The starting design is an antibody Fv modelled against the beta helix domain-containing protein NosD, a bacterial periplasmic copper-binding protein. It rests its three heavy-chain CDR loops and light-chain CDR3 on the target's strands and adjoining loops.

Target sequence: MNLLRNSVDNQADGIHLDDVTCPGGSASCVVNGNASHHNFSLPIPCHGITLNGTTGYTLTRNVTFNNGENGFENAGIYLVNGATGNTITNNDSSNNLGFGIAASGIGTSGNNIVNNVALFNTSIPGVYADLGEVSGAGPNTWNDNNTCQTETGTVPPGVCNPGEG

Starting design: VH: QVQLQQWGAGLLKPSETLSLTCAVYGVSISYSLWYWIRQPPGKGLEWIGEILGSGNTDYNPSLKSRVTISVDTSKNQFSLKLSSVTAADTAVYYCAREVKIKGKPYGASYLIWGQGTMVTVSS VL: DIQMTQSPSSLSASVGDRVTITCRASQSIDSVLNWYQQKPGKAPKLLIYAASTLKSGVPSRFSGSGSGTDFTLTISSLQPEDFATYYCQQSLFRPWTFGQGTKLEIK

Backbone model:
Amino acid sequence: MNLLRNSVDNQADGIHLDDVTCPGGSASCVVNGNASHHNFSLPIPCHGITLNGTTGYTLTRNVTFNNGENGFENAGIYLVNGATGNTITNNDSSNNLGFGIAASGIGTSGNNIVNNVALFNTSIPGVYADLGEVSGAGPNTWNDNNTCQTETGTVPPGVCNPGEG
Amino acid sequence: QVQLQQWGAGLLKPSETLSLTCAVYGVSISYSLWYWIRQPPGKGLEWIGEILGSGNTDYNPSLKSRVTISVDTSKNQFSLKLSSVTAADTAVYYCAREVKIKGKPYGASYLIWGQGTMVTVSS
Amino acid sequence: DIQMTQSPSSLSASVGDRVTITCRASQSIDSVLNWYQQKPGKAPKLLIYAASTLKSGVPSRFSGSGSGTDFTLTISSLQPEDFATYYCQQSLFRPWTFGQGTKLEIK
């Protein structure tokens, strides 16, 4: 299943994939070129794109910004609930009131987060960050080609590359 | 600085396959987004397709049945094939690189272009 | 797909004139709009990104404005080297789309 070139704003939750598994080997399973922004849901967390138990998807060329409300565990891109084997690459997840890109919960592992931009996220420094691996998530692969300033949880130190101006 | 150099045969007969290559200098082709765009003589710019350095592609629906874009990471190159050409495919063909803007507005990008290759399909 | 409509499609002007070219998007693209200059036989060259930010090395007589659906490129005092075709391009939604171009000719 492919989600191509959607624009989502002012929703209680952005783009959401629940318990979908990409058929191995032959199918293109992509969330590509979507914009998800200015989404919020009082008084609960709101995310730009959520992978909830999702397996084997590629998220690329998506833009997620200005999602969520202060104090909540919001994310531009959020992997949760055993999401595994997904590739998050060439996205821009910035200015979200929480995480830029986060993996959360036991079993959320084996995902690759590479070559993304995640800047100016967080509403509570030290609790949220541009990149987060929290609540027992991991291991996931976070490479040093991500442009970000902050990381938290079990994201390896030094993966944020501030990039060239 | 990043530079794109492109080449391929510039004169084709109808039904032949157009084949162009773009070499990338100054940056690894991996994890970046790479474009093919064409411009018929005296006309505007038309997106053909794009490829991530990982091999994932997205094609213009009007051309999708005839287009293949490929990446060769060992040579730091990507390529375009367009099958079954006709005179309507006569154009200057450009390769291009996405450059992401890091800041406001979020998600913004622009293109850095190769020099272009004129491809003429004889009638 | 987002349709980008430029006006005018062609324009004649004299050196020293103030020139304004407009670009309209079929739906809001925030400020995620680029302007390119293209001379005959050459690839497009970026002038302005993010609607109003001049690319390094671009003369200050070029300026851009707008947000949402309506955008303007202005050349405050036209120079001989400015005769070219100008394209707007949105880069918020994929596929990225270009305006049809505005050809600026010497009068």

Residues are numbered sequentially along each chain, not by an antibody convention. All structures and effects on binding described here come from computation, not experiment.

Heavy-chain Glu50 and Asp58 form salt bridges with target Arg61 and Arg5, respectively. Heavy-chain Tyr106 lies against target Phe65 and Phe120, and light-chain Phe93 against target Ser7 and Ala35. Each candidate is compared with the parent sequence, meaning the best design up to that point.

The first candidate carries light-chain Arg94Gln and Pro95Trp. Both original CDR3 residues touch target Arg5, and the arginine also meets target Gly33 and the like-charged Arg61. The variant behaves as a severely compromised binder in the prediction and is dropped. No reliable pose emerges. Any relief of charge repulsion may be outweighed by lost packing or by replacing a loop-shaping proline with a bulky ring.

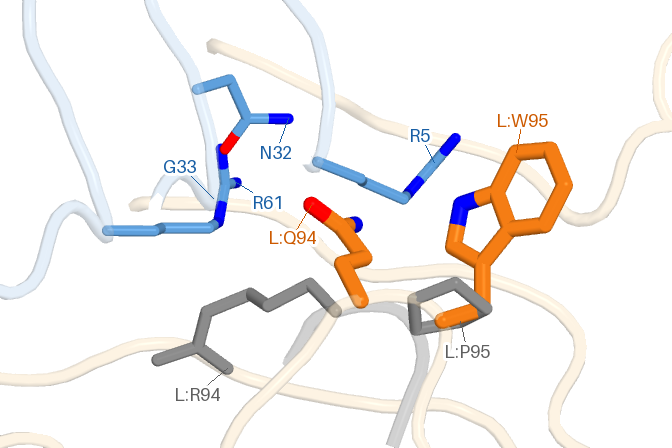
Light-chain Arg94Gln and Pro95Trp overlaid on the parent pose near target Arg5 and Arg61, with old side chains gray, new ones orange and target residues blue. Here and below, any dashes link polar atoms that lie close in one sampled model; only those that persist from model to model count as bonds in the text.

Next come heavy-chain Ile101Pro and Lys102Ala, in CDR3. The isoleucine grazes target Asp92, and the lysine hydrogen-bonds to target Thr147. Predicted affinity turns out higher, and both mutations enter the parent sequence. The alanine lies against target Gly163 and forms a backbone-to-backbone hydrogen bond with Glu164, while the proline only brushes the target's tail. A stiffer loop with a smaller side chain may let the backbones approach, offsetting the loss of heavy-chain Tyr106 packing on target Ser94 and Phe120.

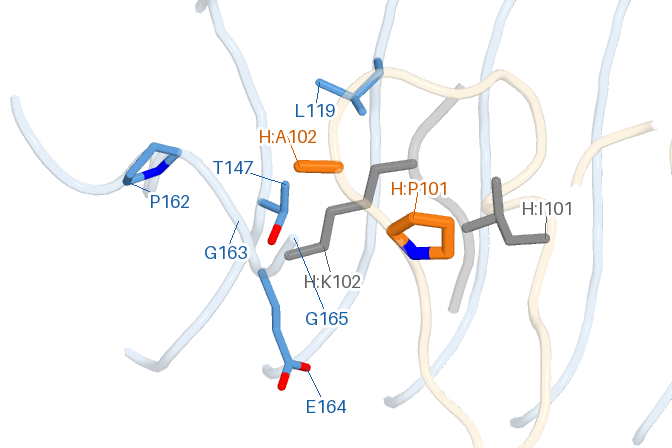
Heavy-chain Ile101Pro and Lys102Ala near target Thr147, Gly163 and Glu164.

Heavy-chain Leu52Lys is paired with light-chain Leu92Asn. The heavy-chain leucine contacts target Asn90, and the light-chain one covers target Val63 and Phe65. Engineered into the parent sequence, these mutations are predicted to loosen binding greatly and are rejected. The model finds no convincing placement. Both make a nonpolar contact polar, and the lysine may also bring positive charge near target Arg61.

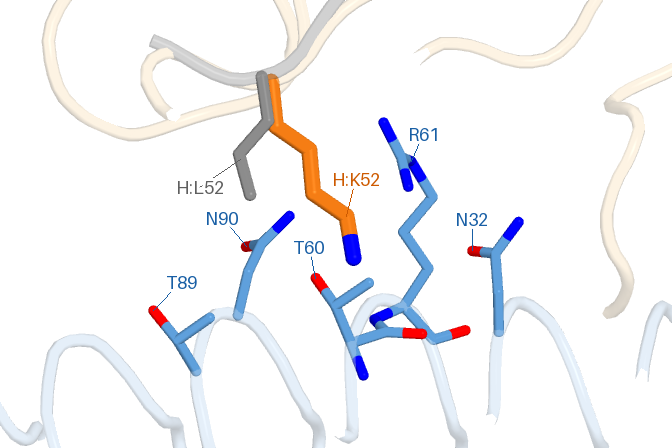
Heavy-chain Leu52Lys overlaid on the parent pose near target Thr60, Arg61 and Asn90.

Heavy-chain Tyr106Glu and Gly107Phe alter neighbors in CDR3. The tyrosine now rests on target Val63 and Phe65 and hydrogen-bonds to Asn66, while the glycine backbone bonds to target Asp92. This candidate is modelled as a far poorer binder, so the parent stands. Its pose is uncertain. A carboxylate is probably a poor substitute for a ring on this nonpolar patch, although the phenylalanine could also contribute.

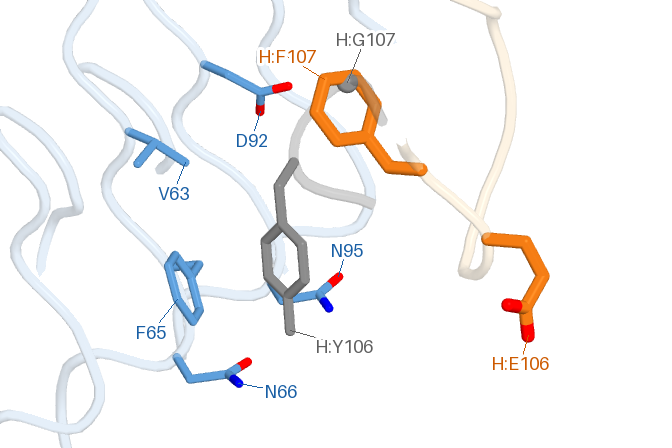
Heavy-chain Tyr106Glu and Gly107Phe overlaid on the parent pose near target Val63, Phe65 and Asp92.

Another candidate combines heavy-chain Asp58Glu with light-chain Phe93Ile. The aspartate pairs with target Arg5 and hydrogen-bonds to Asn32, and the phenylalanine covers target Ala35. Computed affinity comes out much lower, and neither mutation is kept. No dependable complex is obtained. Although charge and hydrophobicity are conserved, a longer acid may overshoot its partners, and a branched side chain may fit less well than a flat ring.

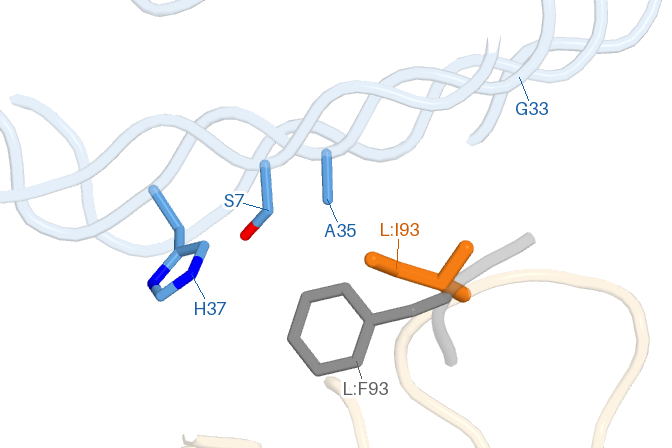
Light-chain Phe93Ile near target Ser7, Ala35 and His37.

Heavy-chain Thr57Glu accompanies heavy-chain Gly107Leu. The threonine, in CDR2, skims target Arg61, and the glycine offers its backbone hydrogen bond to target Asp92. Introduced together, the mutations tighten predicted binding and are carried forward. The leucine trades that bond for packing on target Phe65 and Asp92, and heavy-chain Tyr106 regains target Ser94 and Phe120. The added nonpolar contact is a plausible cause. The glutamate remains marginal to target Arg61, though its charge may help.

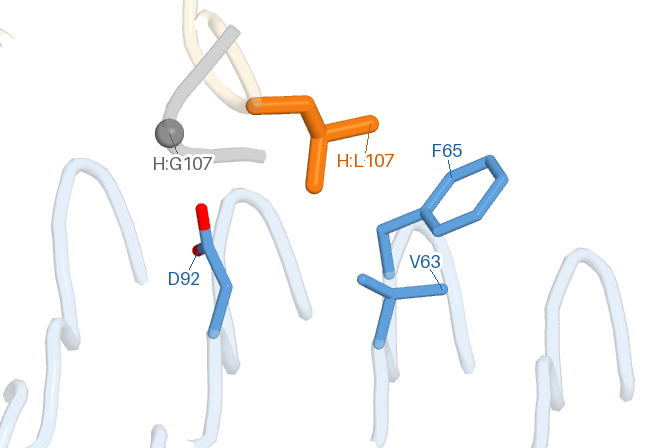
Heavy-chain Gly107Leu near target Val63, Phe65 and Asp92.

Heavy-chain Gly103Phe is tested with light-chain Leu92Tyr. The glycine lies just within reach of target Leu119 and Phe120, and the leucine contacts target Phe65. The variant is expected to be a much weaker binder and is set aside. It has no well-defined pose. Either ring could crowd the interface, and losing glycine may forbid a turn that heavy-chain CDR3 needs.

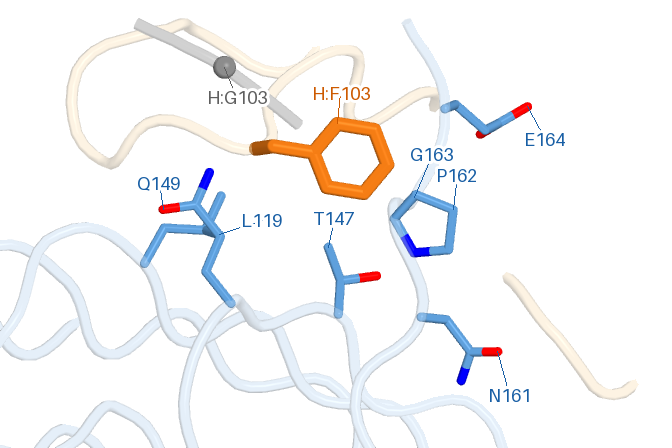
Heavy-chain Gly103Phe overlaid on the parent pose near target Leu119, Pro162 and Gly163.

Heavy-chain Leu52Phe and Tyr59Ala follow. The leucine sits against target Asn90, while the tyrosine makes only glancing contact with target Arg5. Predicted affinity falls sharply, leaving the parent in place. The antibody adopts a different pose, with the phenylalanine on target Asn90 and Val117 and the alanine making no persistent contact. The larger ring may displace heavy-chain CDR2, or the missing tyrosine may have supported it.

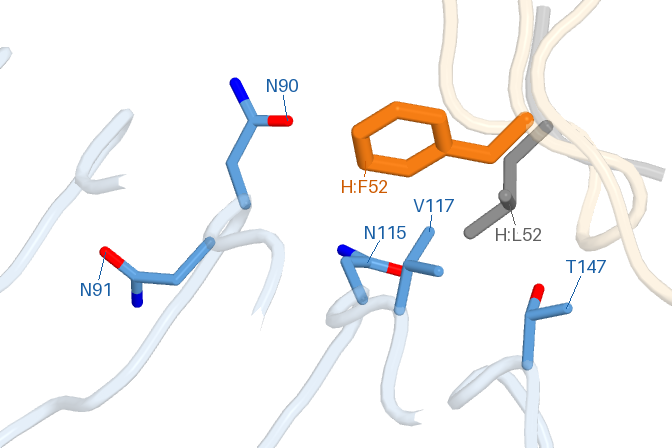
Heavy-chain Leu52Phe near target Asn90 and Val117, with the parent overlaid on the candidate's pose.

Heavy-chain Gly103Leu and Tyr106Leu return to CDR3. The glycine grazes target Leu119 and Phe120, while the tyrosine spans target Ser94, Asn95 and Phe120, hydrogen-bonding to Asn66 and Asn95. In the parent sequence, these mutations loosen modelled binding and are discarded. Heavy-chain Leu103 finds no steady partner, and Leu106 retains only target Ser94. Leucine lacks both the broad ring and the hydroxyl of tyrosine, which probably matters here, though the glycine's flexibility is lost too.

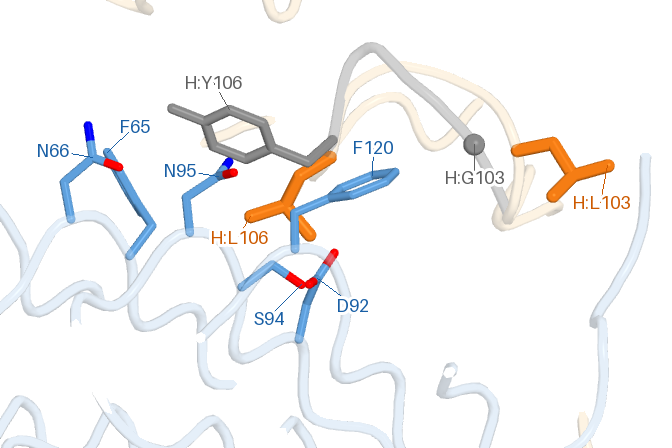
Heavy-chain Tyr106Leu and Gly103Leu near target Asn66, Ser94, Asn95 and Phe120.

Heavy-chain Ser30Ala comes with light-chain Phe93Ser. The serine, in CDR1, lightly touches target Asn115, and the phenylalanine lies on target Ser7 and Ala35. The candidate behaves as a badly impaired binder in the model and is not retained. Neither new residue holds a contact. Light-chain Leu92 now reaches target Ala35, but heavy-chain Tyr31 loses target Asp144. Removing the ring seems the likelier cause, since serine covers far less surface.

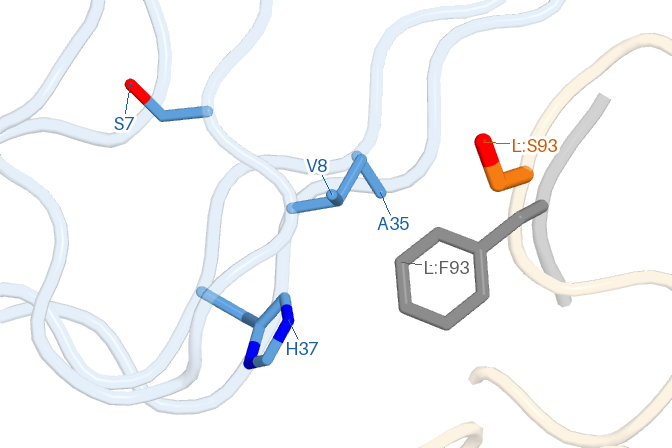
Light-chain Phe93Ser near target Ser7, Ala35 and His37.

Heavy-chain Glu50Asp and light-chain Asp30Glu shorten one acid and lengthen another. The glutamate packs against and forms a salt bridge with target Arg61, while the aspartate, in CDR1, scarcely reaches target Phe65. Computed affinity turns out higher, and the candidate becomes the parent sequence. Heavy-chain Asp50 keeps the salt bridge, and light-chain Glu30 now packs on target Phe65. The extra methylene probably supplies that reach, and the shorter acid may pair with less crowding, but their contributions cannot be separated.

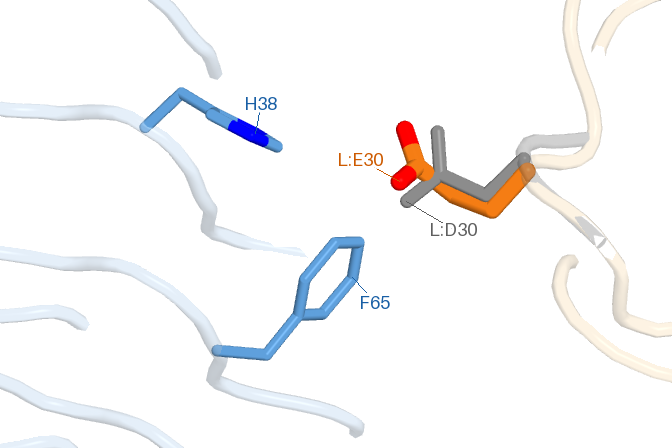
Light-chain Asp30Glu near target His38 and Phe65.

Heavy-chain Asp50Glu, a reversion, is combined with heavy-chain Asn56Arg. Both existing residues engage target Arg61, the aspartate through its salt bridge and the asparagine through hydrogen bonds. Built into the parent sequence, the mutations are predicted to weaken binding greatly and are abandoned. No trustworthy pose results. Glutamate was accommodated in earlier parents, so suspicion falls on placing arginine beside a target arginine, perhaps compounded by the longer acid.

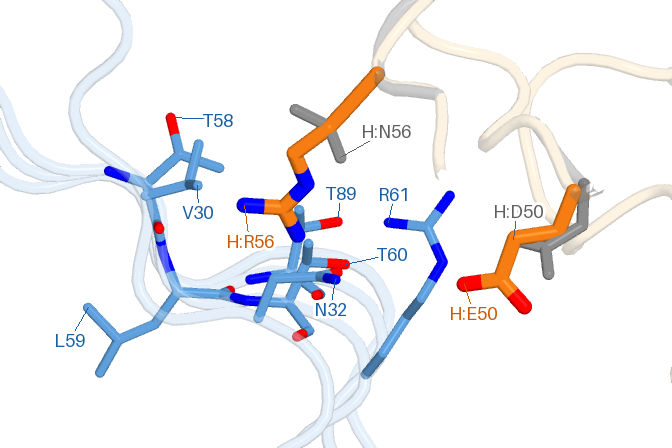
Heavy-chain Asn56Arg and Asp50Glu overlaid on the parent pose near target Asn32, Thr60 and Arg61.

Heavy-chain Asn56Arg is also tried with heavy-chain Val99Arg. The asparagine hydrogen-bonds to target Arg61, and the valine, in CDR3, brushes target Glu164. This variant is computed to be a poorer binder, and the parent is kept. Heavy-chain Arg56 reaches target Val30 and Thr58 but keeps only a backbone-mediated bond to Arg61. Heavy-chain Arg99 forms a salt bridge with target Glu164, while heavy-chain Lys100 stops packing on target Asp92. The new contacts apparently fail to repay these losses and the cost of ordering long, charged side chains.

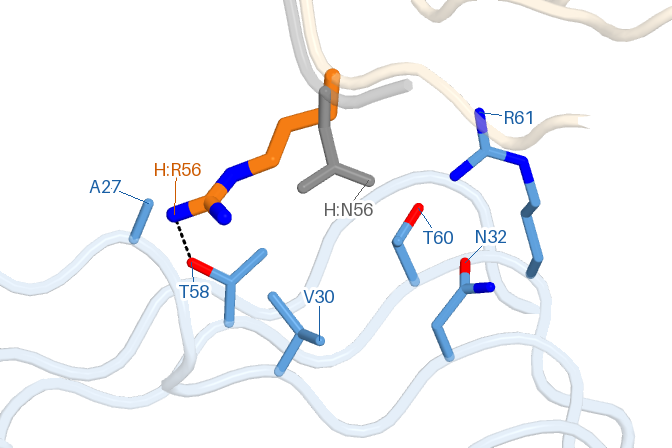
Heavy-chain Asn56Arg near target Val30, Thr58 and Arg61.

Heavy-chain Leu33Lys is joined by heavy-chain Pro101His. The leucine, in CDR1, rests on target Arg61 and Asn90, and the proline skims target Glu164 and Gly165. Expected affinity is far lower, and both mutations are rejected. The model cannot place the antibody with confidence. The lysine may be repelled by target Arg61, and the histidine may relax a loop shape that proline maintained.

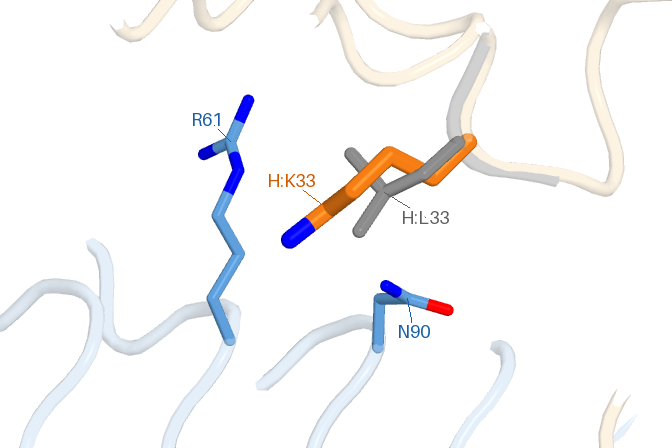
Heavy-chain Leu33Lys overlaid on the parent pose near target Arg61 and Asn90.

The best design overall carries heavy-chain Glu50Asp, Thr57Glu, Ile101Pro, Lys102Ala and Gly107Leu, together with light-chain Asp30Glu. It is predicted to bind far better than the starting design, with a confidently modelled interface.

Final design: VH: QVQLQQWGAGLLKPSETLSLTCAVYGVSISYSLWYWIRQPPGKGLEWIGDILGSGNEDYNPSLKSRVTISVDTSKNQFSLKLSSVTAADTAVYYCAREVKPAGKPYLASYLIWGQGTMVTVSS VL: DIQMTQSPSSLSASVGDRVTITCRASQSIESVLNWYQQKPGKAPKLLIYAASTLKSGVPSRFSGSGSGTDFTLTISSLQPEDFATYYCQQSLFRPWTFGQGTKLEIK

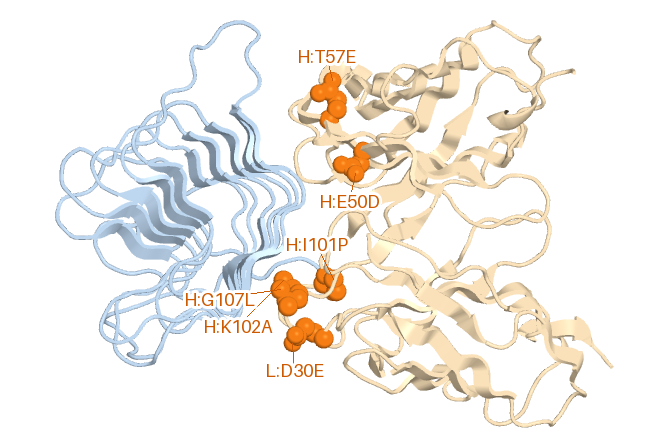
The final complex, with the target pale blue, the binder pale orange and side chains that differ from the start as orange spheres.

The predictions favor acidic and neutral partners around target Arg61 and Arg5: short acids at heavy-chain 50 and 58, a hydrogen-bonding asparagine at heavy-chain 56, and leucines at heavy-chain 33 and 52. Target Phe65 suits aliphatic contact from heavy-chain Leu107, light-chain Leu92 and the stem of light-chain Glu30. Aromatic rings are favored at heavy-chain 106, against target Asn95 and Phe120, and at light-chain 93, over target Ala35.

In heavy-chain CDR3, the preferred combination of Pro101, Ala102 and Gly103 accompanies backbone pairing with the target's tail. Heavy-chain Arg97 and Lys100 form salt bridges with target Glu164 and Asp92, and heavy-chain Tyr31 engages target Asn115 and Asp144, although these three binder positions were never varied.

Because every mutation was tested in a pair, individual preferences remain inferences. On that basis, the predictions argue against adding positive charge near target Arg61, removing the contacting aromatic rings, disturbing light-chain Arg94 and Pro95 together, and adding bulk at heavy-chain 52 or 103.